# Sequence changes in a nanobody designed against Protein S100

The target is Protein S100: MPTDLEKALDSLIDVFHKYSLEKGNYHAIYRDDLRKLLTKECPHYTKNKDADTWFKELDVNADNAVNFEEYLVLVIKVGLAAHKESHKE

The starting nanobody, numbered sequentially along its chain, is: EVQLVESGGGLVQPGGSLTLSCAASGFTDIIDVMAWYRQAPGKKRELVAFIYSSGGALYMDSVKGRFTISRDNAKNSVYLQMNSLRAEDTAVYYCAAQGEYSEHLSWGQGTLVTVSS

This is the structural model for those sequences.
């Protein structure tokens, strides 16, 4: 049976594929799909930048797509913001 | 050549059930994901459900609890059991799959599901 951390990882993976399957590339999220992900899945922690700015920051290898490794950078940034907020509220 | 062939569409009354089937051929690698999409008249194609080779499945909110996706890895086939059908489920349903080493989904030609009195 999966642990709590394994369940959380499974959820992160499922979200990635939900948006990568929008355009039919299981391994990549394109600009318009990232915009949807930010709006629908983590608007509270990502509203500080527009989606195009987020996409530029995440697309580290500049191939005009956000792969899973680059998506994890978003998760790190959102996680740090959420963790900081949990201490103040 | 990769081919995906859907079957099982048809006319059904509201509250009824249908099973869609899709057989994939021509893949030389493991099929990482198989999925069902649908496109209603005048609407964008939308993801309905997908299933990993491990059997883990994800459903969009509009069909959760009513539809069940399953796959048979030995036959490279995916199924969609549709229960409690509603008029808004009327659409062309597309099977899709992506192999481990492919950079995009391969698509079937679609099967029409009509839910009408």
């Amino acid at each position: 049976m999966p642990t709590d951390l394994e369940k959380a990882l499974d959820s992160l993976i499922d979200v990635f594929h939900k948006y990568s399957l929008e355009k039919g590339n299981y391994h990549a999220i394109y600009r318009d799909d990232l915009r949807k992900l930010l709006t629908k899945e983590c608007p509270h922690y990502t509203k500080n930048k527009d989606a195009d700015t987020w996409f530029k920051e995440l697309d580290v290898n500049a191939d005009n797509a956000v792969n899973f490794e680059e998506y994890l950078v978003l998760v790190i940034k959102v996680g740090l913001a959420a963790h900081k907020e949990s201490h103040k509220e | 050549e990769v081919q995906l062939v859907e079957s099982g569409g048809g006319l059904v009354q509201p509250g009824g059930s249908l099973t869609l089937s899709c057989a994939a051929s021509g893949f030389t690698d493991i099929i990482d994901v198989m999925a069902w999409y649908r496109q209603a008249p005048g609407k964008k194609r939308e993801l309905v459900a997908f299933i990993y080779s491990s059997g883990g499945a994800l459903y969009m909110d509009s069909v959760k609890g009513r539809f069940t996706i399953s796959r048979d890895n030995a036959k490279n086939s995916v199924y969609l059991q549709m229960n409690s059908l509603r008029a808004e489920d009327t659409a062309v349903y597309y099977c899709a799959a992506q192999g481990e080493y492919s950079e995009h989904l391969s698509w079937g030609q679609g099967t029409l599901v009509t839910v009408s009195s």

All structures are computer models, and every effect on binding is predicted from them rather than measured.

## Round 1: F50E/L105W

The nanobody change F50E/L105W is predicted to be damaging. In the starting design, F50 in CDR2 lies against target H17 and L21, while L105 in CDR3 touches target L21 and G24. The variant cannot be placed reliably on the target. Burying a charge beside a leucine is a plausible cost, although the bulky tryptophan could also be responsible.

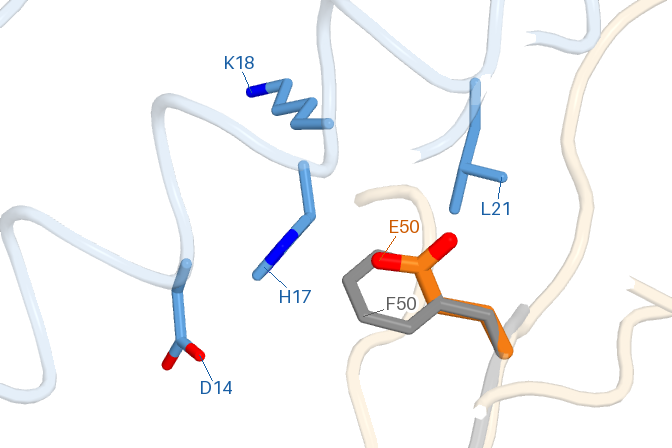
F50E is overlaid on the earlier pose near target D14, H17, K18 and L21, with the old side chain gray, the new one orange and target residues blue. Here and below, any dashes link polar atoms that lie close in one sampled model; the text counts only contacts that most of the models share.

## Round 2: V33I/L58N/E103D/P105 in place of L105

Together, V33I/L58N/E103D/L105P are predicted to be advantageous and give the best design so far. In CDR1, I33 keeps valine's contacts with target L21 and Y26 and also reaches H17, suggesting that its extra carbon fills spare room. N58 only grazes target D14, where leucine rested.

In CDR3, P105 gives up target L21 and a backbone hydrogen bond to G24, settling against G24 and N25. The backbone of D103 now bonds to target N25, and those of E100 and S102 to target H27. D32 gains a hydrogen bond to target Y26, while Y52 loses contact with that ring. Proline may steady a useful loop shape, but no single change can take the credit.

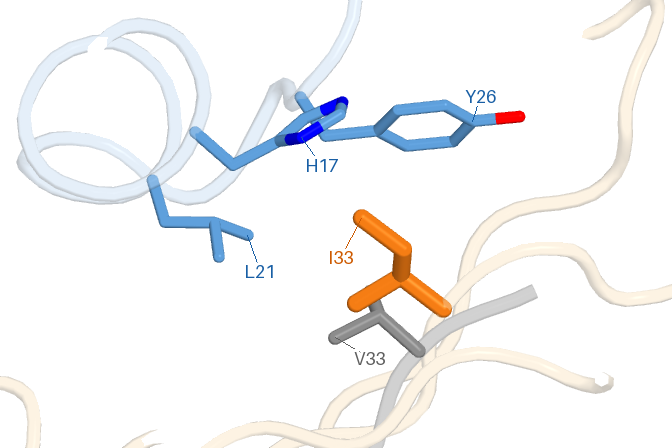
V33I is shown beside target H17, L21 and Y26.

## Round 3: Y52G/E100D

Y52G/E100D is predicted to be damaging relative to the round 2 design. Y52 hydrogen-bonds to target D14 and H17, whereas E100 meets target H27 through its backbone. No dependable model of the new complex emerges. Losing the tyrosine is the likelier cause, since aspartate could still offer the same backbone atoms.

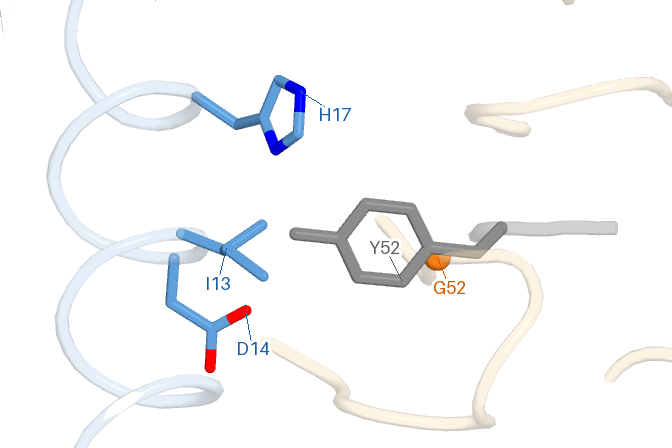
Y52G is shown with target I13, D14 and H17.

## Round 4: F50R/S102N

The prediction for F50R/S102N is severely damaging. In the best design so far, F50 covers target H17, K18 and L21, and the S102 backbone bonds to target H27. The variant's position is uncertain, but arginine would bring a positive charge near target K18 and remove a ring that seems to suit this patch.

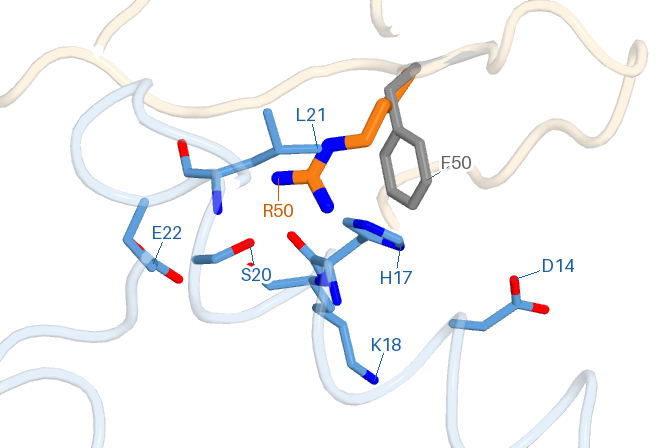
F50R is overlaid on the earlier pose among target residues including H17, K18 and L21.

## Round 5: D32E/D103F

D32E/D103F is predicted to be damaging. D32 touches and hydrogen-bonds to target Y26, and the D103 backbone bonds to target N25. Either the longer acid or the large nonpolar ring might disturb the fit to this target loop, but without a reliable placement the cause stays open.

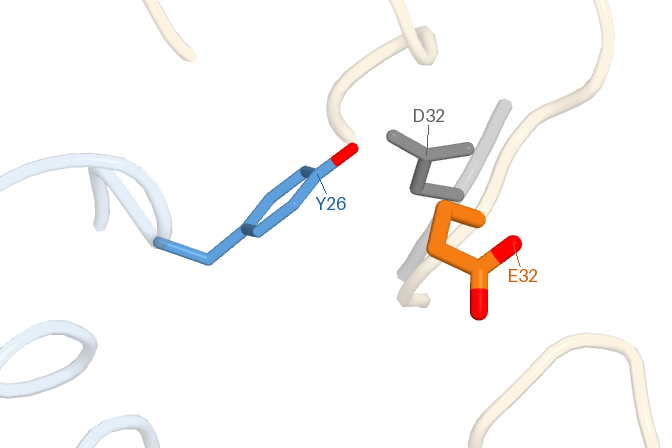
D32E is shown next to target Y26.

## Round 6: I33V/P105L

Restoring two starting residues with I33V/P105L is predicted to be damaging. I33 spans target H17, L21 and Y26, and P105 rests on target G24 and N25; their replacements cannot be positioned with confidence. This suggests that isoleucine, proline or both contribute to the gain in round 2.

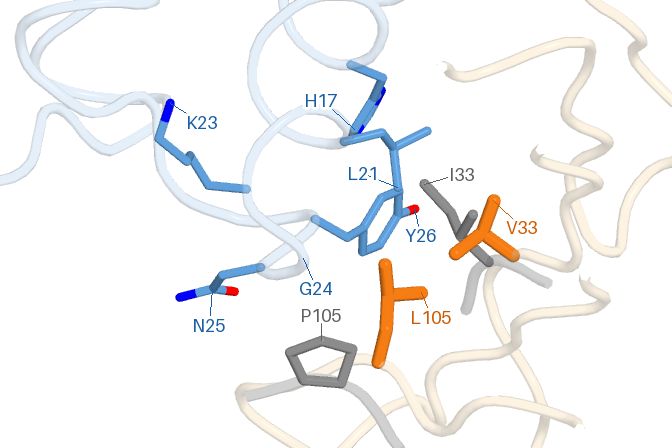
I33V/P105L is shown with target H17, L21 and K23 through Y26.

## Round 7: F50Y/Q98K

F50Y/Q98K is predicted to be strongly damaging. F50 sits against the target helix, and Q98 hydrogen-bonds to target N25 and the backbone of Y26. The variant has no well-defined binding mode. Tyrosine may push a hydroxyl into a snug site, while lysine, unlike glutamine, cannot accept a hydrogen bond with its charged side chain.

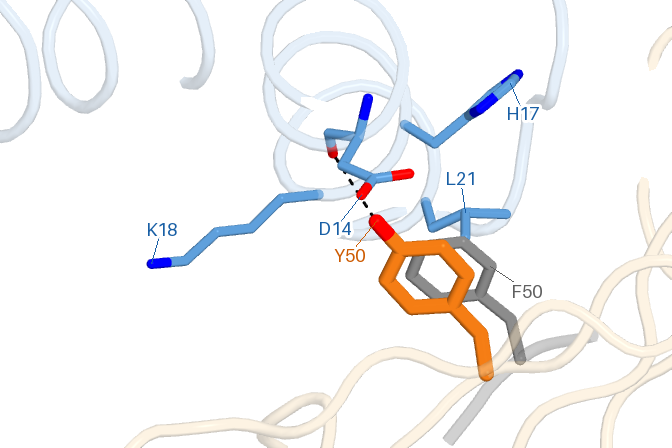
F50Y is shown facing target D14, H17, K18 and L21.

## Round 8: I33V/S53L/N58L/D103G

The combination I33V/S53L/N58L/D103G is predicted to be damaging, so the round 2 design remains the best so far. Beforehand, S53 has no stable contact, N58 brushes target D14, I33 reaches target H17, and D103 bonds to target N25. The new contacts are unresolved, though a shorter side chain at 33 and a more flexible CDR3 are possible costs.

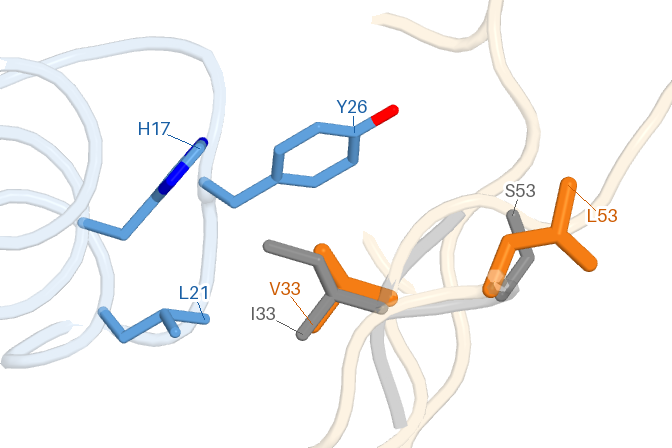
I33V/S53L is shown with target H17, L21 and Y26.

## Round 9: D29E/D32G

D29E/D32G is predicted to be advantageous, and both changes are carried forward. Neither acid at position 29 contacts the target consistently. G32 loses aspartate's hydrogen bond to target Y26 and hardly reaches the ring. P105 also loses contact with target N25, and W107 with target G24. These losses do not explain the improvement.

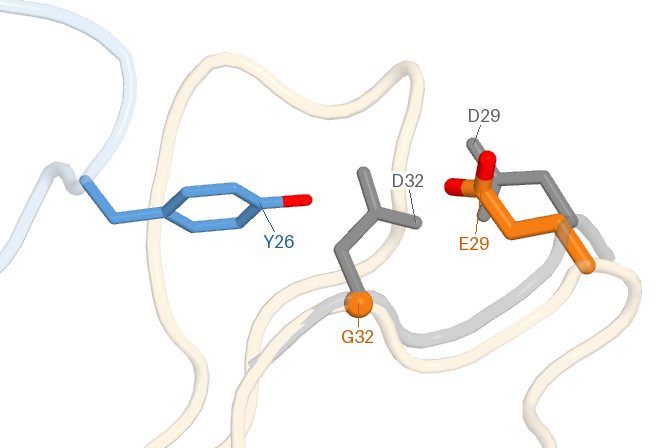
D29E/D32G is shown with target Y26.

## Round 10: I33V/S102E

Against the round 9 design, I33V/S102E is predicted to be severely damaging. I33 contacts target H17, L21 and Y26, and S102 bonds through its backbone to target H27. No trustworthy arrangement is found for the variant. Valine accompanies smaller penalties in rounds 6 and 8, so glutamate may add to the harm, although the surrounding sequences differ.

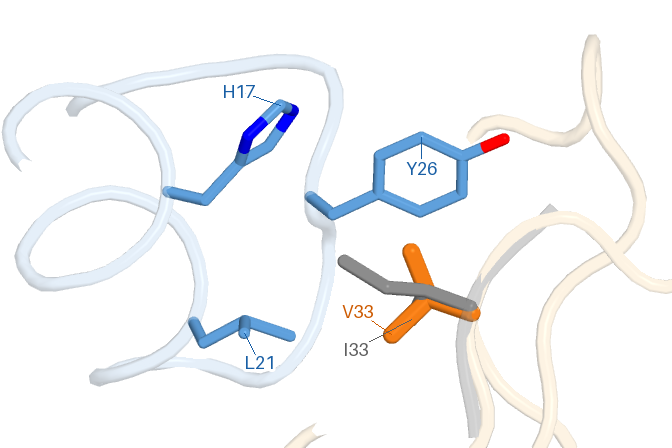
I33V is overlaid on the earlier pose beside target H17, L21 and Y26.

## Round 11: G32L/G99L

Replacing two glycines through G32L/G99L is predicted to be damaging. L32 gains packing against target Y26, while L99 only skims that residue and loses glycine's faint contact with target H27. Neighbouring Q98 loses its hydrogen bonds to target N25 and the Y26 backbone. The added bulk seems to displace polar contacts worth more than the new packing.

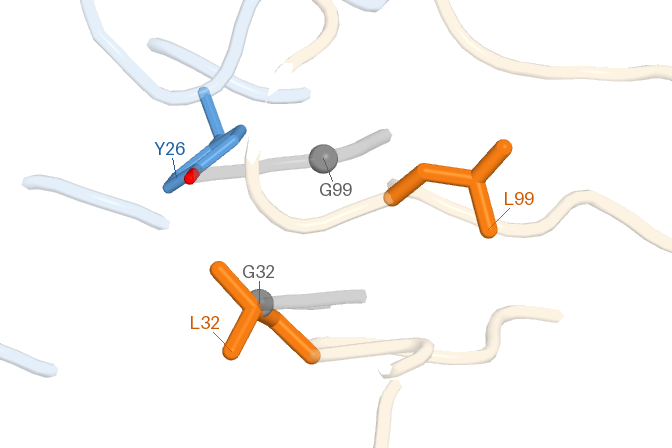
G32L/G99L is shown around target Y26.

## Round 12: G32L/I33V/N58L/D103K

G32L/I33V/N58L/D103K is predicted to be highly damaging. In the best design so far, N58 hydrogen-bonds to target D14, which a leucine side chain cannot do. The other changes add bulk near target Y26, shorten I33, and reverse the charge of a residue bonded to target N25. With no reliable model of the complex, their effects cannot be separated.

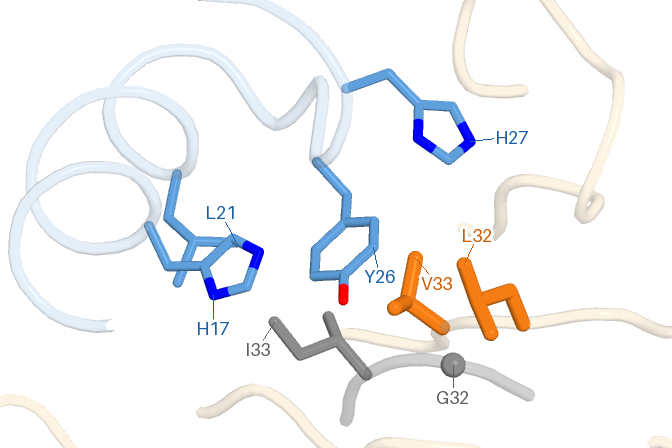
G32L/I33V is shown with target H17, L21, Y26 and H27.

## Round 13: G32A/Q98N/D103E/P105I

The set G32A/Q98N/D103E/P105I is predicted to be damaging. A32 gains packing with target Y26, and I105 forms a backbone hydrogen bond with target G24. However, E103 loses the bond to target N25, and N98 still touches target Y26 but makes none of glutamine's hydrogen bonds. Asparagine is probably too short, and as in round 11, gains elsewhere do not appear to compensate.

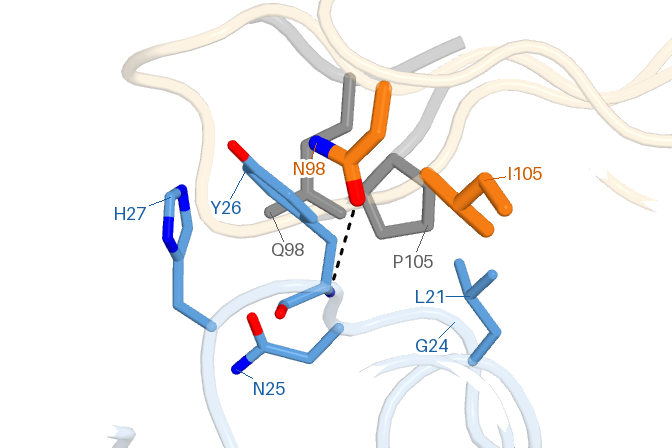
Q98N/P105I is shown with target L21 and G24 through H27.

## Round 14: S54N/S102Q

S54N/S102Q is predicted to be strongly advantageous and becomes the best design so far. Position 54 has no lasting target contact before or after, and Q102 keeps serine's backbone bond to target H27. The differences lie elsewhere: Y52 reaches target I13, and the G99 and E100 backbones bond to target H27 and Y26, respectively. Target N25 loses its packing with Q98 and its bond to D103. The benefit may therefore be indirect, arising from how the loops sit.

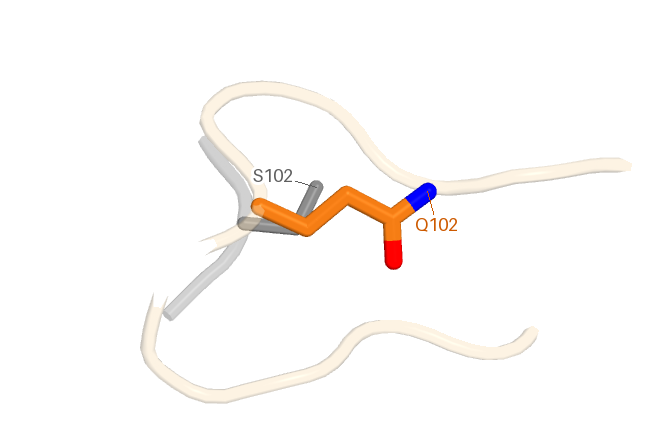
S102Q is shown with no target residue near enough to draw.

## Round 15: G32D/I33V/N54S/Q102E

G32D/I33V/N54S/Q102E is predicted to be severely damaging. D32 regains its hydrogen bond to target Y26, D103 regains its bond to target N25, and E102 keeps the backbone bond to target H27. However, V33 no longer reaches target H17, Y52 leaves target I13, and E100 loses its bond to target Y26. Poorer packing on the helix may outweigh the restored bonds.

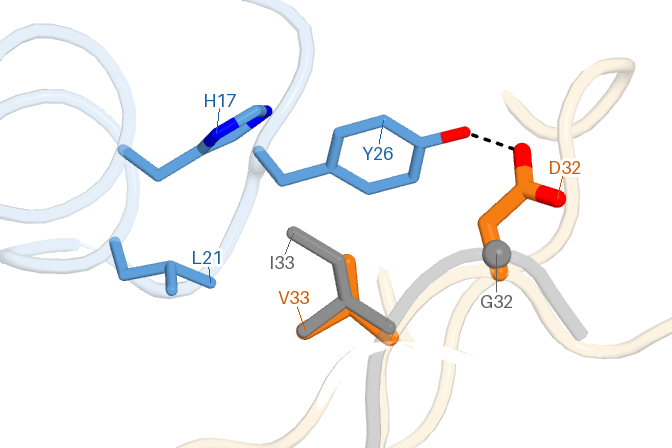
G32D/I33V is shown beside target H17, L21 and Y26.

## Round 16: I33Q/N58H/Q98S/P105Y

For I33Q/N58H/Q98S/P105Y, the predicted effect is strongly damaging. All four original residues engage the target: I33 and P105 through packing, N58 and Q98 also through hydrogen bonds. The variant cannot be confidently placed. A polar group beside target L21 and a serine too short to replace Q98 are plausible causes.

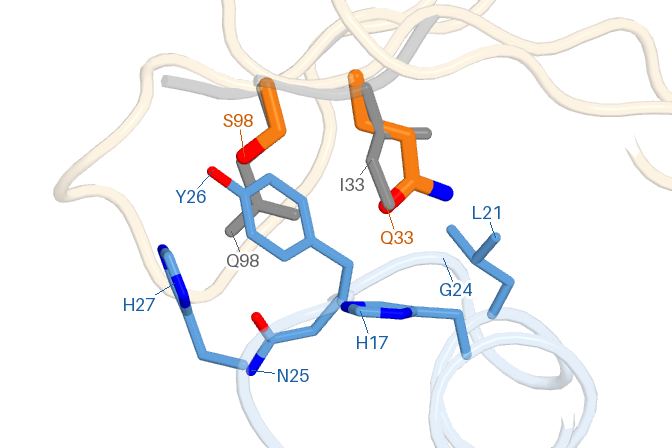
I33Q/Q98S is overlaid on the earlier pose with target H17, L21 and G24 through H27.

## The design with D29E/D32G/V33I/S54N/L58N/S102Q/E103D/L105P

The best design overall comes from round 14 and retains the changes of rounds 2 and 9. Together they are predicted to be strongly advantageous over the start, with moderate confidence in the modelled interface.

Its sequence is: EVQLVESGGGLVQPGGSLTLSCAASGFTEIIGIMAWYRQAPGKKRELVAFIYSNGGANYMDSVKGRFTISRDNAKNSVYLQMNSLRAEDTAVYYCAAQGEYQDHPSWGQGTLVTVSS

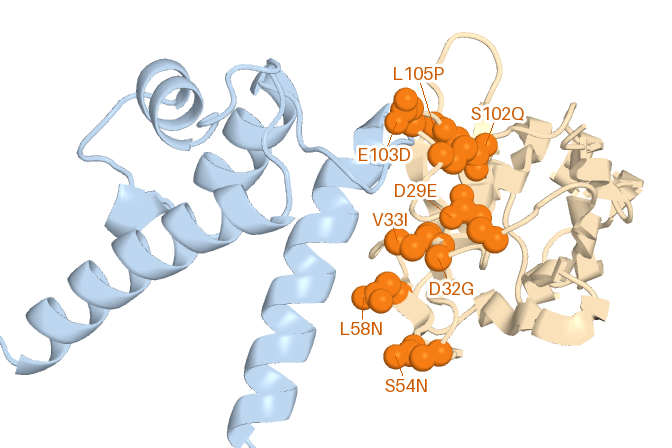
The final complex is shown with the target pale blue, the nanobody pale orange and side chains that differ from the start as orange spheres.

## What the target wants from a binder

The predictions favor nonpolar cover for the target helix around H17 and L21, supplied by nanobody I33 and F50 with help from Y37 and L47. Beside this patch, they favor hydrogen-bonding side chains: Y52 for target D14 and H17, and N58 for target D14.

Along the target loop from G24 to H27, the preferred nanobody has glutamine's reach at 98, proline at 105, and backbone hydrogen bonds from G99, E100 and Q102. Glycine at 32 and the N54/Q102 pair are also favored, possibly through loop shape.

The predictions argue against charge or an added hydroxyl at nanobody position 50, a shorter or polar residue at 33, loss of Y52 or Q98, bulk at 32 and 99, and glutamate at 102. Because every round combines changes, each of these preferences remains an inference.